Changing an antibody Fv against a Burkholderiales DUF3297 protein

The target is a DUF3297 family protein from Burkholderiales, possibly a single domain of it. Its site for this antibody Fv is made largely of loops and short strands, mixing nonpolar and charged side chains.

Target: MSDTTRPPLPDHLSVDPRSPHFHREVCEHAIGIRFNGKERQDVEEYCVSEGWIKVPAGRTLDRKGRPLLIKLKGAVEAYYA

Starting design: VH: EVHLVESGGGLVQPGRSLRLSCAASGFTFDNYYMHWVRQAPGKGLEWVSDIYGYNGGAGYADSVKGRFTVSRDNAKNSLYLQMNSLRGEDTAIYYCAKGGNSGLGSFKNTLDVWGQGTTVTVSS VL: DIQMTQSPILLSASVGDRVTITCRASQSVYNFLNWYQQRTNGSPRLLIYAASKLQSGVPSRFSGSGSGTDFTLTINSLQPDDEADYYCQQSDIYAPPTFGAGTRLEIK

This is the structural model for those sequences.
């Protein structure tokens, strides 16, 4: 890879390839999320402008891959790690 | 430095139970998915279970559902696997492994640090 | 479950050679594909994540490529310490992790 900058992080991003907010070029990179000033490792979707993240609600993911997500509202910062 | 050390393996008869432990150090344990992966003698790797630190959400391979229970104690930086109703096919080296760090869930199944393993032999 | 098929099962090569190992997923896993090395009597070690990203501390002679269903691990300029078993693993967040059956790389 020559001198290519990573694409700008989108306002809204999901890690789910089936989501319209999935961006393969972005999700190929390590991405950090700080929520209300605290780093989180469990974020599956974020929106900076609307101020929320979606995280698993603590239930086992079954073989169908359908997690129960909860939305947490707050200040969101996304950055390339 | 990140370290994972498994213990609790041994020789047991079919139908009996064992509890495995994994002691973790060198990272903020609560922030990460932790995994159990096993390897039968002369065979490849098989994912067994995972558990998330913040909410305790757990997953299991079909081959162990209903018999194995994963748990963690974040105050002790420890991961556990309770193995009940053991069968011969559960004979394996059991590895503790750490999920990756991204801030997104896309690396939770990327096993970036592994322990040395503990051996479980189930034999009559 | 997503089945991962590796080939070859056994690979014999000399120091300095360039070798490739392939991995095929039974359905698209996009770029969610990892490669691990396991030396004799050792634990697995992550080499490549996200199909092509080199894990910290892994020599640059290792590289990964592919997306969707077809993936390749390449080792350039084979070294004696590269003798090991190699495993691919899909890491799709909505599926249980599954591994290929492994490739044994023998030197000489």
């Amino acid at each position: 890879m020559s001198d290519t900058t990573r694409p700008p992080l989108p306002d809204h991003l999901s890690v789910d390839p089936r989501s319209p907010h999935f961006h393969r070029e972005v999700c190929e990179h390590a991405i950090g999320i700080r929520f209300n000033g605290k780093e989180r490792q469990d974020v599956e979707e974020y929106c900076v402008s609307e101020g929320w993240i979606k995280v698993p609600a603590g239930r086992t993911l079954d073989r169908k891959g359908r997690p129960l997500l909860i939305k947490l509202k707050g200040a969101v910062e996304a950055y390339y790690a | 430095e990140v370290h994972l050390v498994e213990s609790g393996g041994g020789l047991v008869q079919p139908g009996r139970s064992l509890r495995l432990s994994c002691a973790a150090s060198g990272f903020t344990f609560d922030n990460y998915y932790m995994h159990w992966v096993r390897q039968a003698p002369g065979k490849g790797l098989e994912w067994v279970s995972d558990i998330y630190g913040y909410n305790g959400g757990a997953g299991y391979a079909d081959s162990v559902k209903g018999r194995f229970t994963v748990s963690r104690d974040n105050a002790k930086n420890s991961l556990y696997l309770q193995m009940n109703s053991l069968r011969g096919e559960d004979t394996a080296i059991y590895y503790c492994a750490k999920g990756g760090n991204s801030g997104l869930g896309s690396f939770k199944n990327t096993l970036d640090v592994w322990g040395q393993g503990t051996t479980v032999t189930v034999s009559s | 479950d997503i089945q991962m098929t590796q080939s070859p099962i056994l690979l014999s090569a000399s120091v300095g050679d360039r070798v490739t190992i392939t991995c095929r997923a039974s359905q698209s896993v996009y770029n969610f594909l990892n490669w691990y090395q396991q030396r004799t009597n050792g634990s697995p070690r992550l080499l490549i994540y996200a199909a092509s990203k080199l894990q910290s501390g892994v020599p640059s002679r290792f590289s990964g490529s592919g997306s969707g269903t077809d993936f390749t691990l390449t080792i350039n300029s084979l070294q004696p310490d590269d003798e090991a078993d190699y495993y691919c693993q899909q890491s799709d967040i909505y599926a249980p992790p599954t591994f290929g059956a492994g490739t044994r790389l023998e030197i000489k």

Every structure and every shift in binding here comes from computation, with nothing measured. Numbering is sequential along each chain. Antibody residues are marked heavy or light, and unmarked residues belong to the target.

At the start, heavy CDR3 lies along the target, making backbone hydrogen bonds to Ile31 and Val43. Heavy CDR2 meets Asp42, while the light chain covers Val15 to Pro17.

Trial 1. With heavy Asn101Pro + heavy Leu104Phe in place, the target is predicted to be engaged less well than by the starting design. Heavy Asn101 only grazes Gln41, whereas heavy Leu104 rests against Val15, Ile31, Ile33 and Val43. The variant has no reliable pose, so a stiffer loop and a bulkier side chain both remain possible causes.

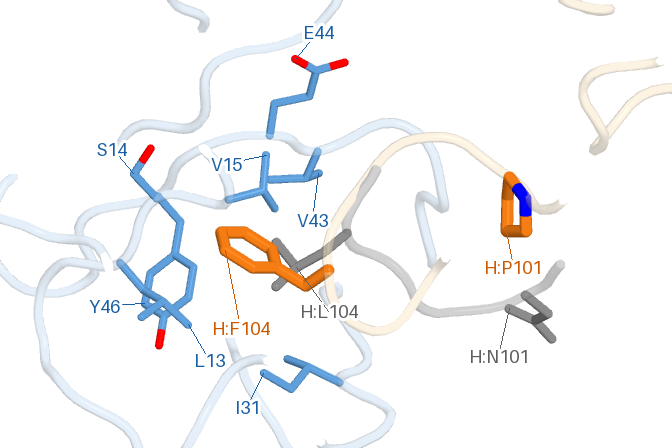
Heavy Leu104Phe + heavy Asn101Pro near Val15, Ile31 and Val43, with old side chains gray, new ones orange and target residues blue. The close-ups each come from a single predicted structure, whose polar contacts are dashed; the text goes by what most predictions agree on, which may be fewer bonds.

Trial 2. The heavy Tyr33Trp + heavy Phe107Leu variant should bind less tightly than the working design. Heavy Tyr33 brushes Pro56, and heavy Phe107 lies on His29 and Ala30. Losing that ring may cost packing, but the model cannot place the variant with confidence.

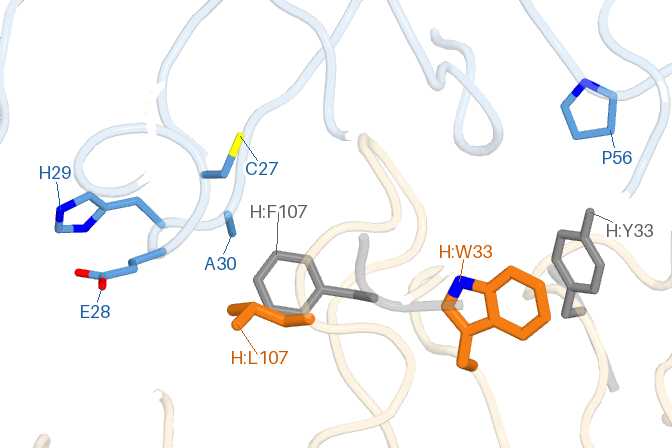
Heavy Phe107Leu + heavy Tyr33Trp with His29, Ala30 and Pro56.

Trial 3. Heavy Tyr52Val + heavy Gly100Phe + light Tyr30Arg: a worse predicted binder. Heavy Tyr52 hydrogen-bonds to the side chain and backbone of Asp42, which valine's side chain cannot do. Heavy Gly100 skims Gln41, and light Tyr30 leans on Pro17. No dependable pose emerges to separate the effects.

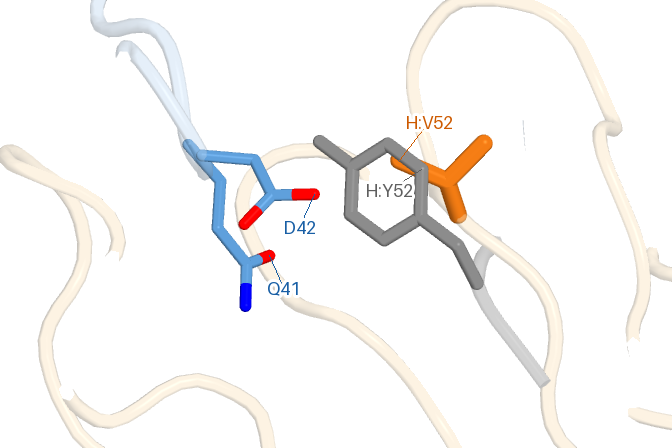
Heavy Tyr52Val beside Gln41 and Asp42.

Trial 4. The complex bearing heavy Ala58Gly + heavy Gly103Arg is likely looser than the working design's. Heavy Ala58 has no lasting contact, but heavy Gly103 bonds through its backbone to Ile31 and Gln41. So close an approach may leave no room for arginine, though the new pose is uncertain.

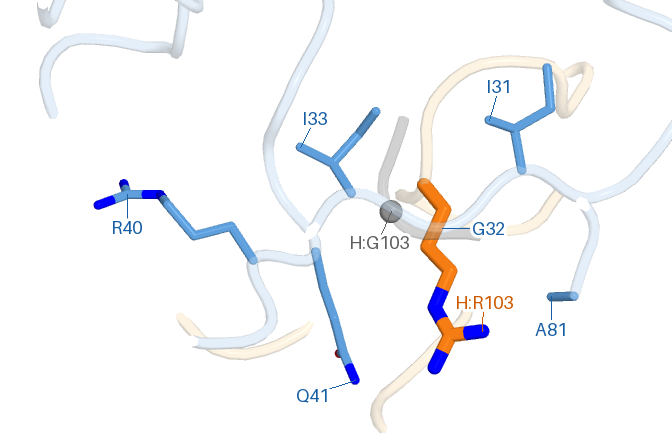
Heavy Gly103Arg near Ile31, Ile33 and Gln41.

Trial 5. Heavy Asn55Ser + heavy Leu104Phe is likely neutral for binding. Heavy Ser55 gives up a hydrogen bond to the Pro56 backbone. Heavy Phe104 keeps the leucine's contacts and also reaches Leu13, Ser14 and Glu44 to Tyr46. The ring evidently can fit, which points toward the proline in trial 1, but the pair offers no net gain and is dropped.

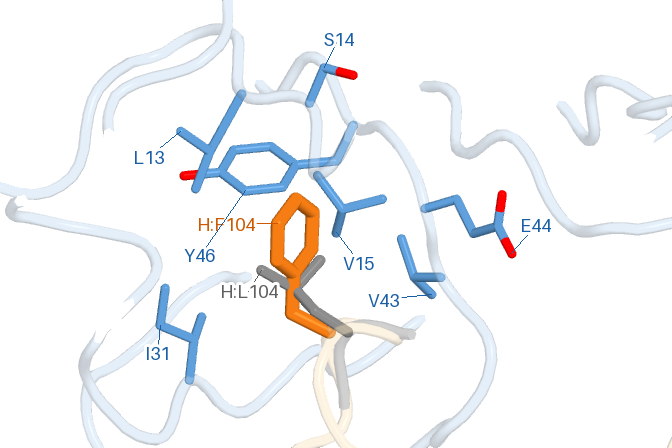
Heavy Leu104Phe among Leu13, Val15, Ile31, Val43 and Tyr46.

Trial 6. As a result of heavy Tyr33Asp + heavy Tyr52Glu + heavy Leu104Ser, predicted affinity is lost. No credible pose forms. The two acids plausibly repel Asp42, and serine is too small and polar to replace leucine against Val15, Ile31 and Val43.

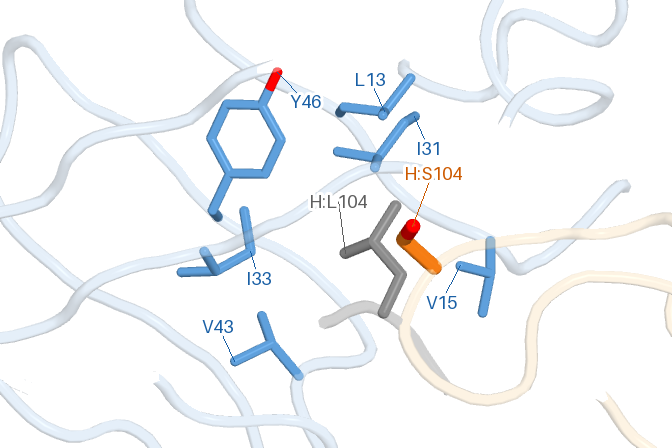
Heavy Leu104Ser facing Val15, Ile31, Ile33 and Val43.

Trial 7. With light Tyr30Phe + light Pro96Arg in place, the target is predicted to be engaged about as well as before. Light Phe30 sits on Pro17 as the tyrosine does, suggesting the hydroxyl is dispensable. Light position 96 makes no stable contact in either form. Neither change is kept.

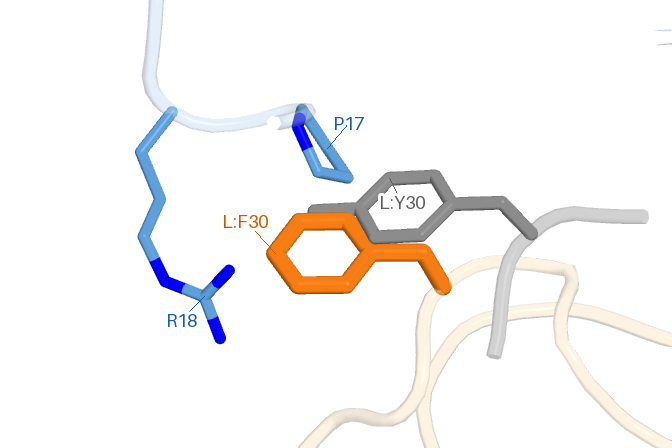
Light Tyr30Phe beside Pro17 and Arg18.

Trial 8. The heavy Asn101Glu + light Tyr94Gln variant should bind less tightly than the working design. Light Tyr94 touches Asp16 and Pro67 and hydrogen-bonds to Glu44, while heavy Asn101 contributes little contact. Flexible glutamine may replace the ring poorly, but the pose is unresolved and the added acid could also be responsible.

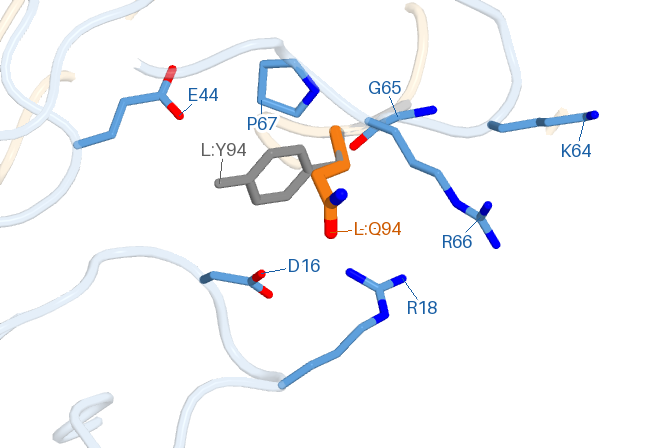
Light Tyr94Gln near Asp16, Glu44 and Pro67, with the variant laid onto the earlier design's pose.

Trial 9. Heavy Tyr52Glu + heavy Leu104Ser: a worse binder by prediction, again without a trustworthy pose. This is trial 6 with heavy Tyr33 intact, so the aspartate is not needed for the loss. An acid facing Asp42 and the missing nonpolar packing remain the likely reasons.

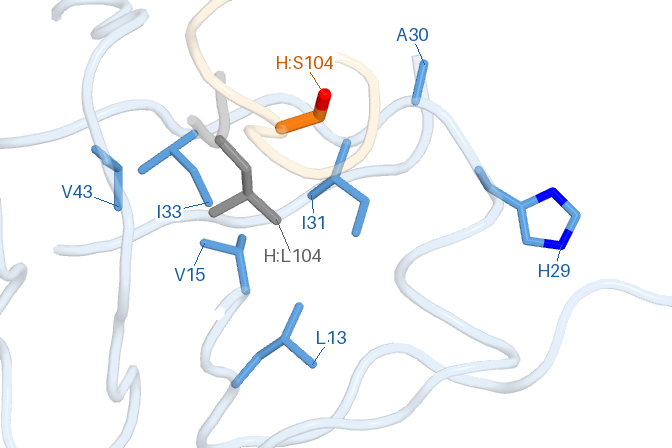
Heavy Leu104Ser near Leu13, Val15, Ile31 and Val43.

Trial 10. The complex bearing heavy Tyr33Arg + heavy Tyr52Arg is likely tighter than the working design's. Heavy position 33 goes from grazing Pro56 to a salt bridge with Asp42. Heavy Arg52 trades the tyrosine's hydrogen bonds for one to the Gly58 backbone and lies against Asp42 and Pro56. Elsewhere, heavy Ser106 gains a bond to the Cys27 backbone and heavy Leu104 leaves Ile33. Positive charge seems to suit Asp42, and both arginines enter the working design.

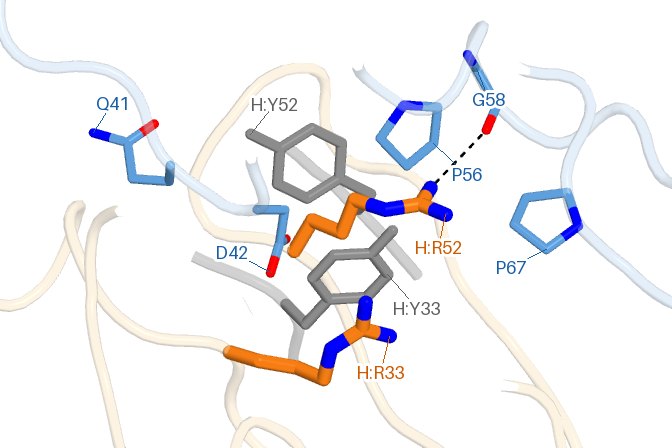
Heavy Tyr52Arg + heavy Tyr33Arg around Asp42, Pro56 and Gly58.

Trial 11. Heavy Gly105Asn + light Tyr30Ser + light Ser52Tyr is likely detrimental to binding. Heavy position 105 loses its backbone bond to Val43, light position 30 lets go of Pro17 and Arg18, and heavy Lys108 loses its salt bridge to Glu44. Light Tyr52 makes new contacts with Met1 and Glu28, including a hydrogen bond to the latter, but these apparently do not compensate.

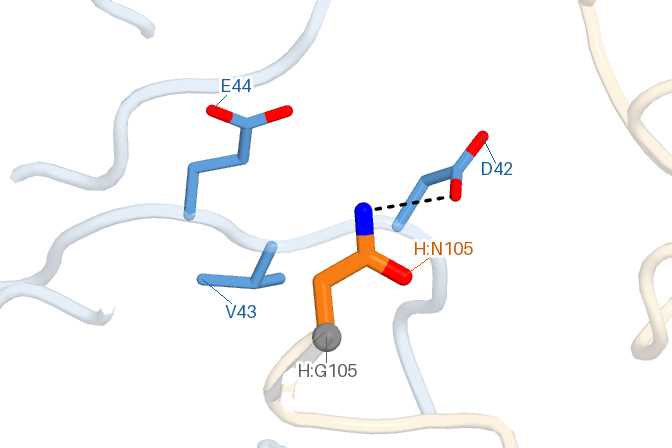
Heavy Gly105Asn beside Asp42, Val43 and Glu44.

Trial 12. As a result of heavy Ser102Pro + heavy Gly105Asn, computed affinity falls. The backbone bonds from these positions to Asp42 and Val43 both survive, and heavy Asn105 adds packing on Asp42. The contacts do not explain the loss.

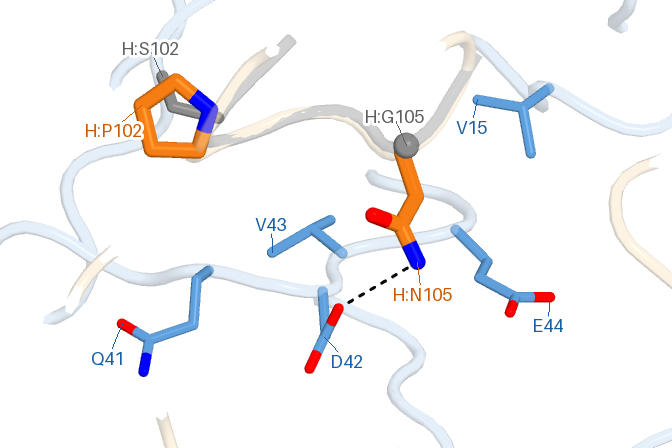
Heavy Gly105Asn + heavy Ser102Pro along Gln41 to Glu44.

Trial 13. With heavy Tyr54Asp + heavy Gly105Asn in place, the target is predicted to be engaged better than by the working design. The pose shifts. Heavy Asp54 retains the tyrosine's contact with Gln41 and adds a backbone hydrogen bond to it, as do heavy Asp30 and heavy Gly53. Heavy Arg52 moves from Pro56 and Gly58 to Gln41. Heavy Asn105 gives up the Val43 bond for light contact around Ala30, and heavy Gly103 loses a backbone bond to Asp42. The smaller residue at heavy position 54 may let these loops close around Gln41, so the asparagine's effect could depend on its company. Both changes are carried forward.

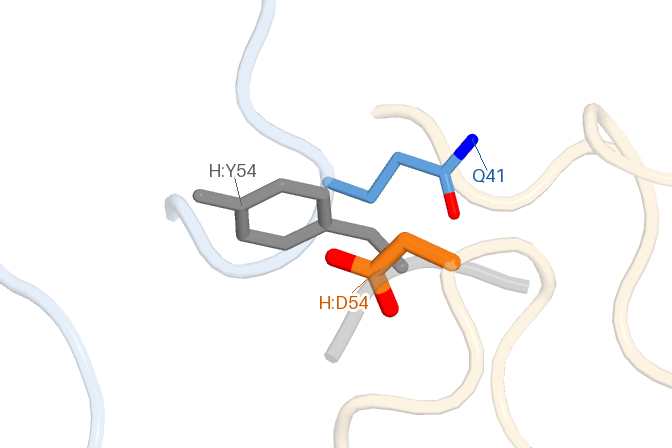
Heavy Tyr54Asp at Gln41, with the old binder laid onto the new pose.

Trial 14. The light Asp92Lys + light Tyr94Glu variant should bind far less tightly than the working design. Light Asp92 forms a salt bridge with Arg18, and light Tyr94 sits by Asp16, Arg66 and Pro67 while bonding to Glu44. The variant finds no convincing pose, plausibly because both changes bring like charges together.

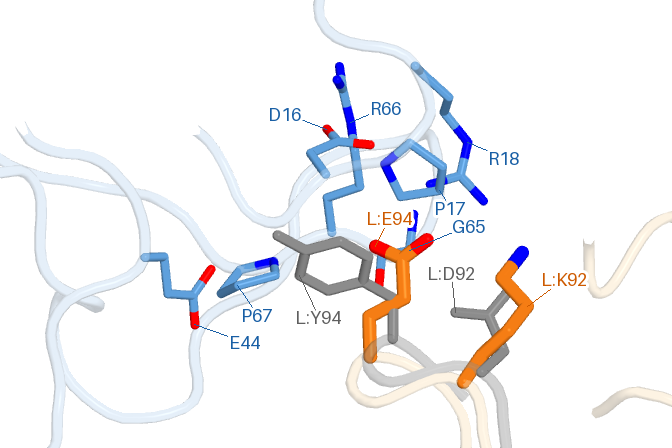
Light Tyr94Glu + light Asp92Lys near Asp16, Arg18 and Glu44, with the variant laid onto the earlier design's pose.

Trial 15. Heavy Asp54Tyr + heavy Ala58Leu: a worse predicted binder. The restored tyrosine still touches Gln41, but the backbone bonds from heavy positions 53 and 54 disappear, as does packing by heavy Arg52, although heavy Asn31 gains a bond to Gln41. Heavy position 58 also loses its backbone bond to Arg59. This fits a preference for aspartate at heavy position 54 without isolating it.

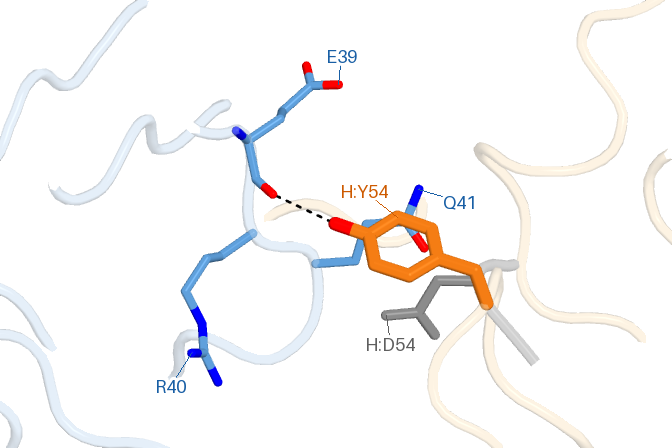
Heavy Asp54Tyr beside Glu39, Arg40 and Gln41.

Trial 16. The complex bearing heavy Lys108Trp + light Asn31Gln + light Tyr94His is likely much tighter than the working design's. Heavy Lys108 has no steady partner by this stage, whereas tryptophan lies against Glu44. Light His94 keeps the Asp16 contact and the Glu44 hydrogen bond but leaves Arg66 and Pro67. Light Gln31 stays on Arg24 while losing hydrogen bonds to it and Glu28. Heavy Asn105 settles on Ala30 as heavy Phe107 leaves His29 and Ala30. Rings around Glu44 may explain the gain, but no change can be credited alone. All three are kept.

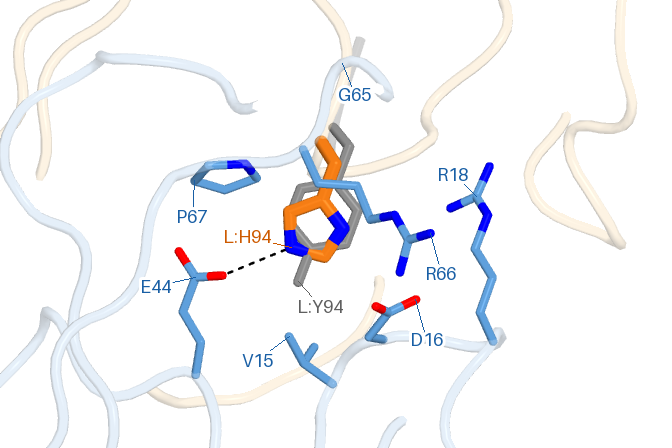
Light Tyr94His near Asp16, Glu44, Arg66 and Pro67.

Trial 17. Heavy Arg52Asn + heavy Asp54Tyr is likely very detrimental to binding. The pose shifts, heavy Tyr54 moves to Arg40, and heavy Asn52 leaves Gln41 while hydrogen-bonding to Asp42. Heavy Arg33 regains its Asp42 salt bridge, and it and heavy Asn31 make backbone bonds to Gln41. However, heavy CDR3 loses packing on Gln41, Glu44 and Ala30, which the new polar contacts seem unable to offset.

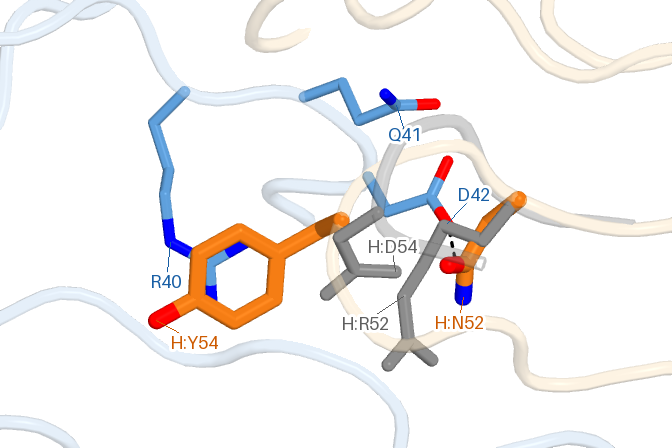
Heavy Arg52Asn + heavy Asp54Tyr near Arg40, Gln41 and Asp42, with the old binder laid onto the new pose.

Trial 18. As a result of heavy Gly59Tyr + heavy Ser106Tyr, predicted affinity is lost. Heavy Tyr59 reaches Leu61 where glycine has no steady contact, heavy Tyr106 adds Phe22 while keeping its hold on Cys27, and light His94 picks up Arg66. Contacts are only gained, so they leave the decline unexplained.

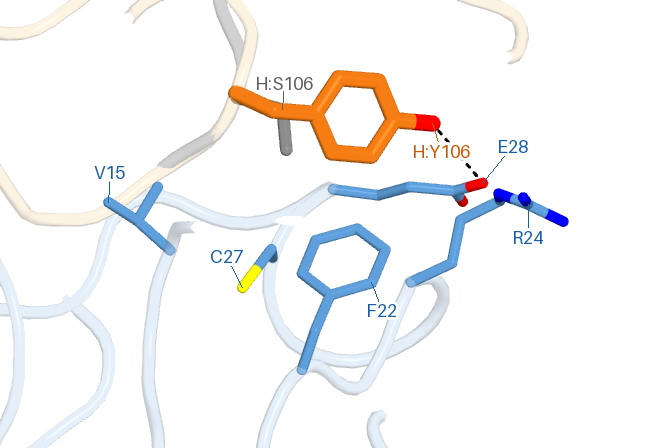
Heavy Ser106Tyr near Phe22, Cys27 and Glu28.

The best design is that of trial 16, predicted to bind far better than the start, with a confidently modelled interface. It carries heavy Tyr33Arg + Tyr52Arg + Tyr54Asp + Gly105Asn + Lys108Trp and light Asn31Gln + Tyr94His.

Final design: VH: EVHLVESGGGLVQPGRSLRLSCAASGFTFDNYRMHWVRQAPGKGLEWVSDIRGDNGGAGYADSVKGRFTVSRDNAKNSLYLQMNSLRGEDTAIYYCAKGGNSGLNSFWNTLDVWGQGTTVTVSS VL: DIQMTQSPILLSASVGDRVTITCRASQSVYQFLNWYQQRTNGSPRLLIYAASKLQSGVPSRFSGSGSGTDFTLTINSLQPDDEADYYCQQSDIHAPPTFGAGTRLEIK

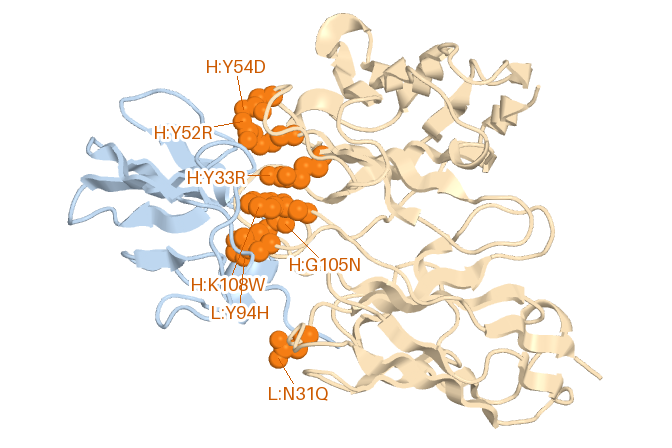
The whole final complex, with the target pale blue, the binder pale orange and side chains that differ from the start as orange spheres.

The predictions favor a sizeable nonpolar side chain at heavy position 104, against Leu13, Val15, Ile31 and Val43, with heavy CDR3 bonding through its backbone to Ile31 and Cys27. They favor arginines at heavy positions 33 and 52, though only the latter contacts Asp42 in the final pose, and aspartate at heavy position 54, where backbone bonds gather around Gln41. Glu44 appears best met by tryptophan at heavy position 108 and a hydrogen-bonding ring at light position 94. Aromatics at light positions 30 and 32 cover Pro17, while light Asp92 and light Lys53 offer opposite charges to Arg18 and Glu28.

Because changes come in groups, these preferences are inferences. The predictions argue against acids facing Asp42 or Glu44, a base facing Arg18, serine at heavy position 104, and proline or added bulk at heavy positions 100 to 103. Extra aromatic contacts at the rim are not, by themselves, enough to improve predicted binding.